Researcher: The target is a Sel1 repeat-containing protein from Comamonadaceae: MAWWKRIGCGFQLLLIFSLLIGTYTAWWWIDSARTCETQDEYNLRGICLMRIQERAEQGDNAAQWTYGAYLETERREQEARVWQVRAMHGAQDGLDMRDEMIGYCDRKPGFEAHTVESIMLRVVQTSPDAHLTLLQLYTYPGCGALDLDKASAQIPLLTQCAHLSIEHYLRTASEKHYRVPLATRAAIRSNISLCEKELADPPPMGTTVREFMPVRRQSLDALSRSLAALEP

The starting nanobody, numbered sequentially like the target, is: QVQLVESGGGLVQAGGSLRLSCAASGIIFRIYAMGWYRQAPGKERELVAGISSFGTSTYYADSVKGRFTISRDNAKNTVYLQMNSLKPEDTAVYYCAAVTDYGRNLSYWGQGTQVTVSS

In silico complex, binder last:
Amino acid sequence: MAWWKRIGCGFQLLLIFSLLIGTYTAWWWIDSARTCETQDEYNLRGICLMRIQERAEQGDNAAQWTYGAYLETERREQEARVWQVRAMHGAQDGLDMRDEMIGYCDRKPGFEAHTVESIMLRVVQTSPDAHLTLLQLYTYPGCGALDLDKASAQIPLLTQCAHLSIEHYLRTASEKHYRVPLATRAAIRSNISLCEKELADPPPMGTTVREFMPVRRQSLDALSRSLAALEP
Amino acid sequence: QVQLVESGGGLVQAGGSLRLSCAASGIIFRIYAMGWYRQAPGKERELVAGISSFGTSTYYADSVKGRFTISRDNAKNTVYLQMNSLKPEDTAVYYCAAVTDYGRNLSYWGQGTQVTVSS
């Protein structure tokens, strides 16, 4: 039996085995990725947890938020805070900040209102949508964030329908006996007009938003009445 | 992670009452408008009641006006639907929904709770 044929068969078997392992590993990653899309952040396990942790370590901002949330469920609070603070400071694009960030200022070191404000003032340079997050921050009653002068300044800078956040602003202003500036009242009228256009000719949207339009219409009508009731 | 969990459904005789609850987690509850939807067998889903972020505005479908009351407790992150004078046509799966400002078009749904009204 030729020695080289035996070596050649062994080499071919190693190549086939390596290809089978490689294809199985690739399929396993692909299948795991689809499965991980259905796991919530509080039930991350196994491969999905490893993948999120790896992405977080590589600087993926969304993965840093998700990994931090997982660590909280494991009662590893100090570790979670490191990742959540890192994720907050890493915000760079036109995406809205996560709702959790504003509420954290009451509960977590590193999320002080001044820090959140500083980051959002950077983000608005590249993402005007962050003006809505600043409005929500300046109307938040906790952690010293409430500042109706700064909130008033955000409303003219809004680029999209914000009637829920403006309703909250007007209620807060009424409770604090704050005189809404005339320029802000005009900006609220402009935003109401934008909201009316969106109700009449809605952009592509999820079914829930479309079906919720009766509530939005009544809320918008109430907002218009509240604005008209403000004293000169 | 956002979760909306409905409770309080069940079987009740016509003319009876039920109170549905929806507990929310993973969102800043107070900047969301909340709603109750229902879907009866063979029918399309419909909005039954809605409430703005601080309860300053409410909406009711004509079929439930005067019988149903929506309310919210922002300290408990919970929205309620008090259903009085129940009728067999109120039989449906009831869903809680949360919706924020249009710019994000974010909406969240619960898994639903069954309400059955026997005649």

Modeller: All structures and outcomes here are predictions and may not match real binding.

Researcher: The nanobody's T100, in CDR3, makes a backbone hydrogen bond to target R216. What does T100V do?

Modeller: It is expected to hurt. Valine only grazes target R98, D99 and L164. The R216 bond goes, as does one from the binder's D101 to target H163, suggesting that the loop settles differently.

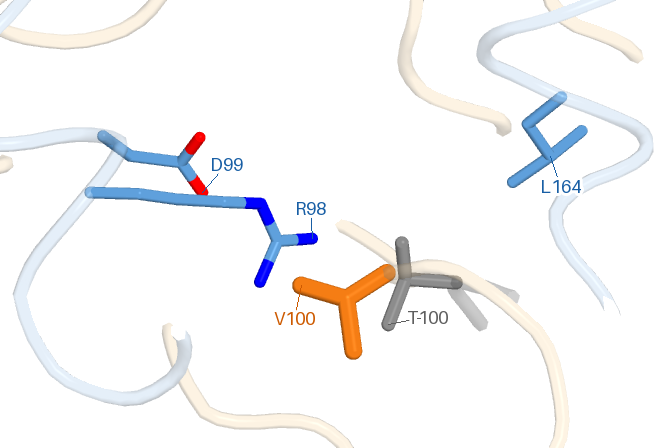
T100V near target R98, D99 and L164, with the old side chain gray, the new one orange and target residues blue. Each close-up shows one of several predicted models, with close polar atoms joined by dashes; only those that persist from model to model count as bonds in the text.

Researcher: In CDR1, I31 packs against target Q136 and G35 brushes F212. What about I31Y/G35T?

Modeller: That variant is a poorer predicted binder, with no reliable placement on the target. Both substitutions add bulk, so either might crowd the fit.

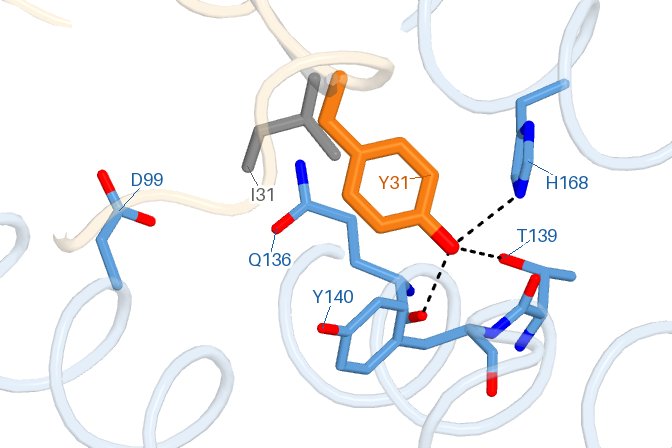
I31Y with target Q136, Y140 and H168.

Researcher: And Y59R/V99R? CDR2's Y59 rests on target P214 and V215, and CDR3's V99 on F212.

Modeller: It is predicted to be severely damaging, and no dependable pose emerges. This nonpolar patch probably suits charged side chains badly, though the two effects cannot be separated.

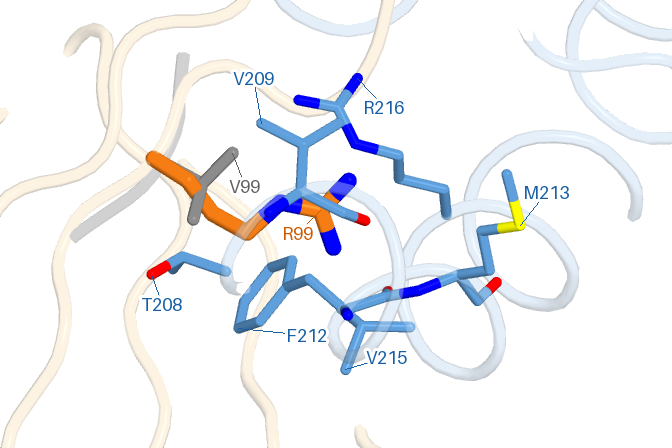
V99R laid onto the earlier pose, near target F212, V215 and R216.

Researcher: R30 skims target Y140 and P141, while D101 hydrogen-bonds to the target's H163–S165 backbone and S165 side chain. How does R30E/D101V fare?

Modeller: It is expected to reduce affinity. The pose shifts, putting E30 against target H168 and V101 against R216. Valine's side chain cannot accept hydrogen bonds, a plausible cause, although R30E may contribute.

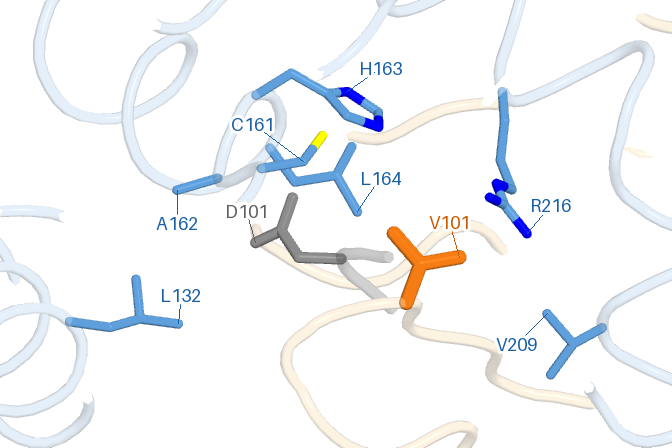
D101V with target H163, L164 and R216.

Researcher: What of I51W/S52R in CDR2? I51 lightly touches target V215, and S52 is at the edge of contact with E167 and S219.

Modeller: This is a much poorer predicted binder, with no trustworthy pose. There may be too little room for one or both large side chains.

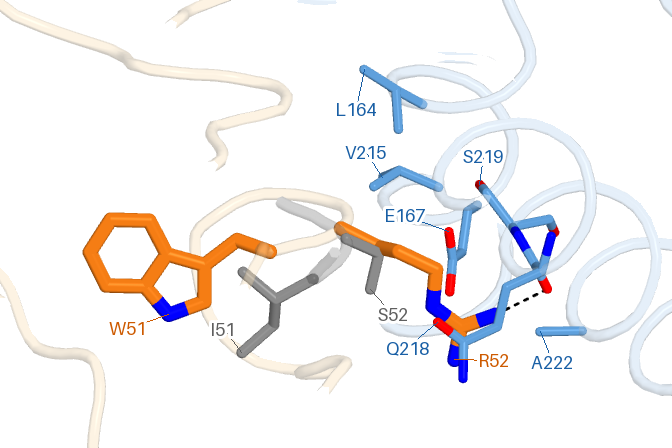
I51W/S52R with target E167, V215 and S219.

Researcher: S52K/T58Q changes that serine along with T58, which grazes target Q218. What happens?

Modeller: It is expected to hurt badly, again leaving the placement uncertain. A long, positive residue at 52 is the shared suspect, but it has not appeared alone.

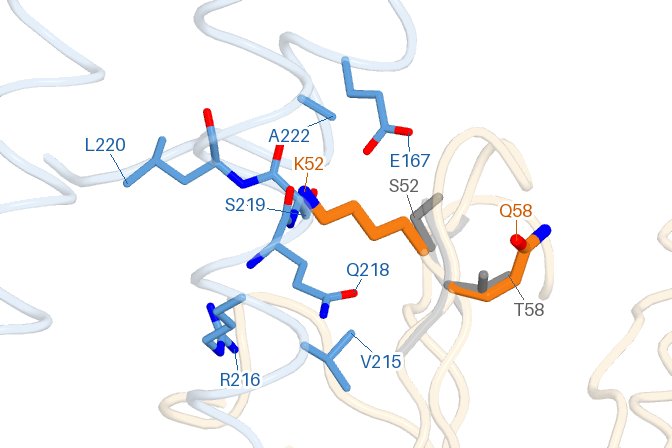
S52K/T58Q laid onto the earlier pose, near target E167, Q218 and S219.

Researcher: CDR3's Y102 lies against target C161, E198 and R216. What does Y102I do?

Modeller: It is predicted to be tolerated, with no clear gain, so the starting sequence remains the working design. Isoleucine packs against target L95 and L132 instead, and these nonpolar partners may offset the loss.

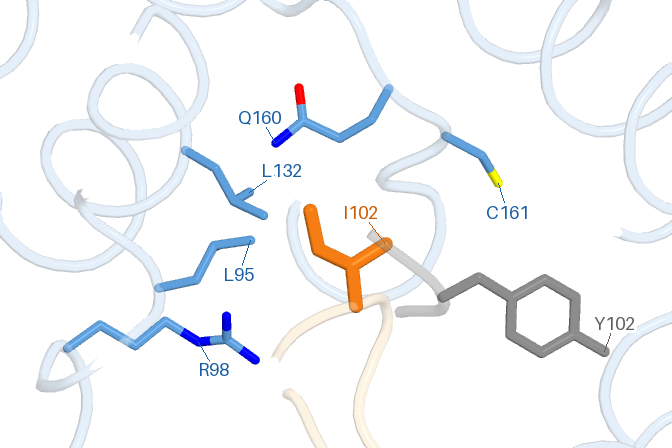
Y102I near target L95, L132 and C161, with the old binder laid onto the new pose.

Researcher: And S52R alone, replacing the serine beside target E167 and S219?

Modeller: It is predicted to be highly damaging, with no reliable pose. Arginine here is therefore enough without I51W. Its size probably outweighs any attraction to E167.

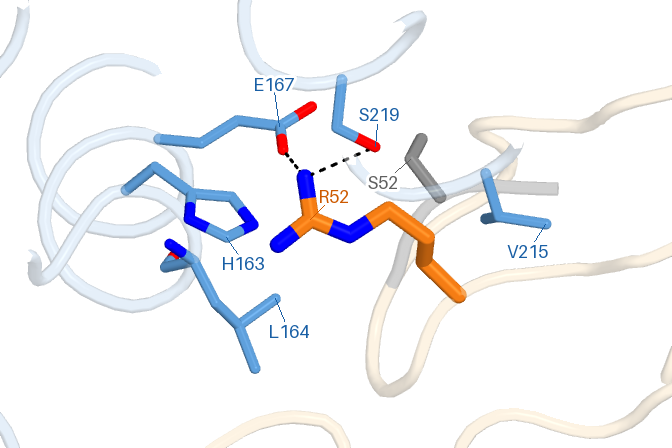
S52R with target E167, V215 and S219.

Researcher: CDR2's F54 packs against target H168 and R171. What about F54D?

Modeller: It is expected to enhance affinity and becomes the working design. Aspartate stays against R171, whose positive charge may suit it. The contacts explain this only partly, since D54 also sits near the target's negative E167, and the binder's T56 loses its hydrogen bond to that residue.

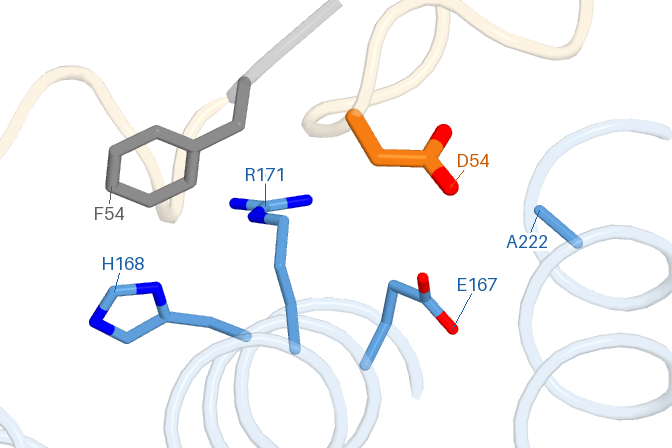
F54D with target E167, H168 and R171.

Researcher: Y32 hydrogen-bonds to target D99, and S52 now just brushes S219. How does Y32T/S52G compare?

Modeller: It is a better predicted binder, and both substitutions join the working design. T32 has no steady contact, and G52 only skims target V215 and S219. However, the binder's S57 now packs on S219, and Y102 gains target R98 and T133. Smaller side chains may let the loops seat closer, though neither substitution can be credited alone.

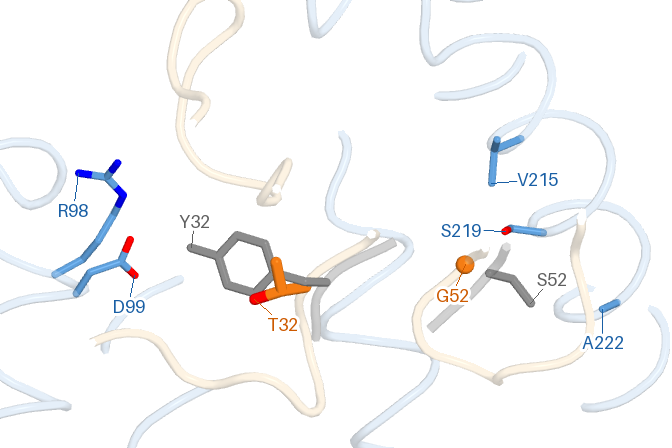
Y32T/S52G with target D99, V215 and S219.

Researcher: What does G50D/T58V do? G50 grazes target F212 and V215, and T58's backbone bonds to Q218.

Modeller: It is predicted to be damaging. V58 keeps the backbone bond and D50 presses on V215, but the binder's framework Y37 loses target T208. A charge beside nonpolar residues may be the cost.

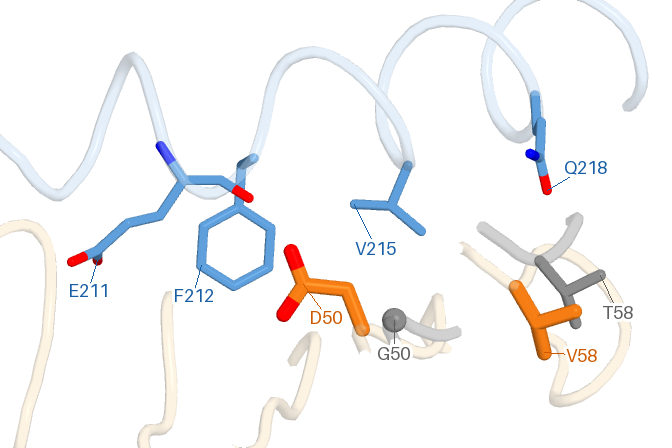
G50D/T58V with target F212, V215 and Q218.

Researcher: T100 now only skims target R98, D99 and L164, and S107 has no steady partner. What about T100V/S107D?

Modeller: It is expected to reduce affinity. V100 has no lasting contact, while D107 reaches target T208. The binder's Y37 loses its packing there and Y102 its bonds to target T133, so the new contact may come at the expense of others.

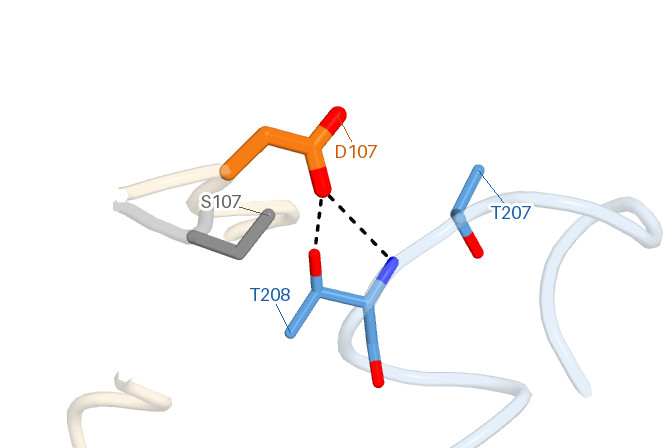
S107D near target T207 and T208, with the old binder laid onto the new pose.

Researcher: D101 still bonds to target H163–S165, and Y102 now bonds to T133 and Q136. And D101L/Y102F?

Modeller: That is a far poorer predicted binder. L101 merely brushes target R216, and F102 brushes Q160. Both side chains lose their hydrogen-bonding groups. Given the earlier D101V and Y102I variants, I suspect the aspartate more, but it is never changed alone.

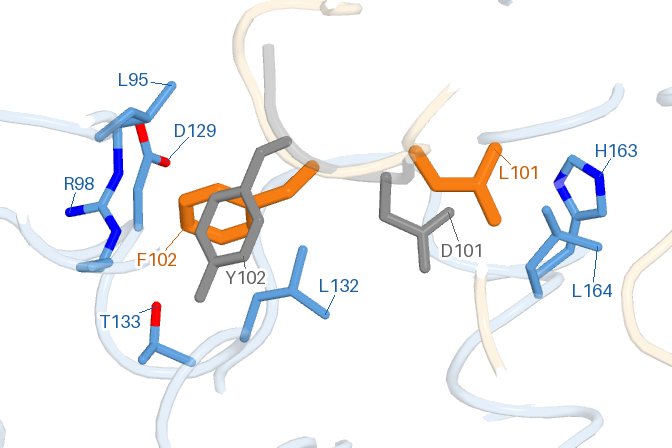
D101L/Y102F with target T133, H163 and L164.

Researcher: R30 now lies against target H168, with a backbone bond to R171. What does R30S change?

Modeller: It is predicted to be tolerated, without displacing the working design. Serine keeps only a light touch on H168, suggesting that arginine's contacts add little.

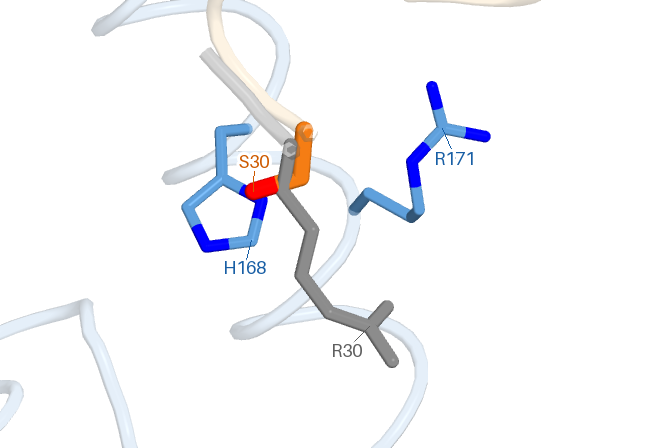
R30S with target H168 and R171.

Researcher: G50 skims target F212 and V215, while S57 hydrogen-bonds to Q218 and S219. How does G50Y/S57T fare?

Modeller: It is expected to hurt. Y50 packs against F212 and V215 and bonds to S219, but T57 keeps only packing on Q218. The binder's A33 also loses F212, and Y37 loses T208. As with G50D, a side chain at 50 may push neighbours away, although both variants carry another substitution.

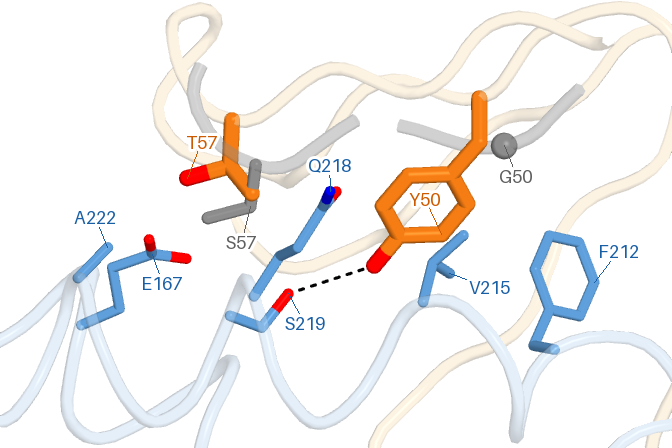
G50Y/S57T with target F212, V215, Q218 and S219.

Researcher: What about T100V/G103T? T100 grazes target R98, D99 and L164, and G103 grazes Q160.

Modeller: It is predicted to be advantageous, and the working design takes both. The pose shifts: T103 packs against and hydrogen-bonds to target E198, D101 forms a salt bridge with target R98, and Y37 bonds to target E211. V100 still makes little contact. Since earlier T100V variants fared worse, T103 is the likelier contributor, but it may need the valine.

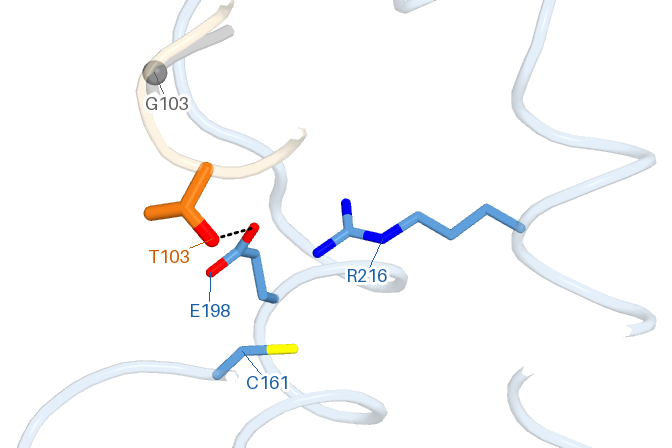
G103T near target C161, E198 and R216, with the old binder laid onto the new pose.

Researcher: CDR1's G26 lightly touches target D99. What does G26S do?

Modeller: It is expected to reduce affinity, so glycine stays. Serine brushes target E100. The binder's R104 gains a salt bridge to target D99, but D101 loses its bridge to R98, and I28 loses target I102. Glycine's flexibility may help position the loop.

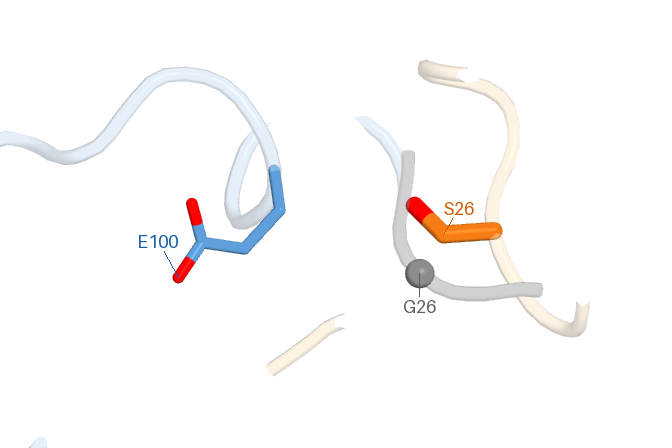
G26S near target E100, with the old binder laid onto the new pose.

Researcher: Which design comes out best, and what does this target want?

Modeller: Y32T/S52G/F54D/T100V/G103T is a much better predicted binder than the start, with a confidently modelled interface: QVQLVESGGGLVQAGGSLRLSCAASGIIFRITAMGWYRQAPGKERELVAGIGSDGTSTYYADSVKGRFTISRDNAKNTVYLQMNSLKPEDTAVYYCAAVVDYTRNLSYWGQGTQVTVSS

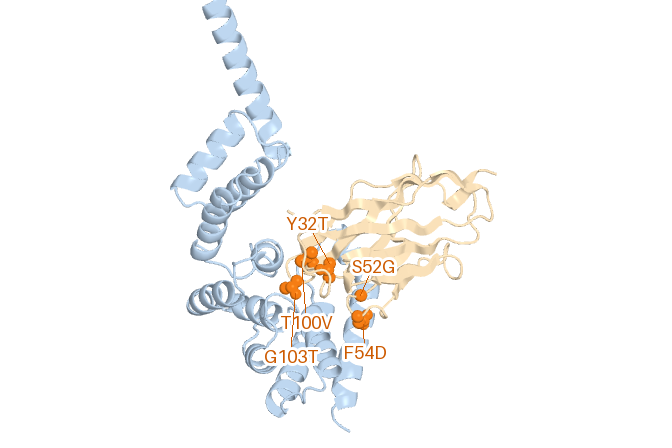
The final complex, with the target pale blue, the binder pale orange and changed side chains as orange spheres.

The predictions favor nonpolar or aromatic packing around target F212, supplied by the binder's A33, Y37, L47, A97, V99 and Y102, with Y59 on target P214. I28 and I31 cover target Q136, and W109 holds target T208.

Around that core, they favor short polar side chains: aspartate at 101 for target R98, threonine at 103 for E198, serine at 57 for Q218 and S219, and aspartate at 54 near R171. Glycine is preferred at 26, 50 and 52, whereas 30 and, in the earlier pose, 102 accept a substitution.

They argue against long, positive residues at 52 and, less certainly because the substitutions came in pairs, against charges facing the F212–V215 patch or a nonpolar residue at 101.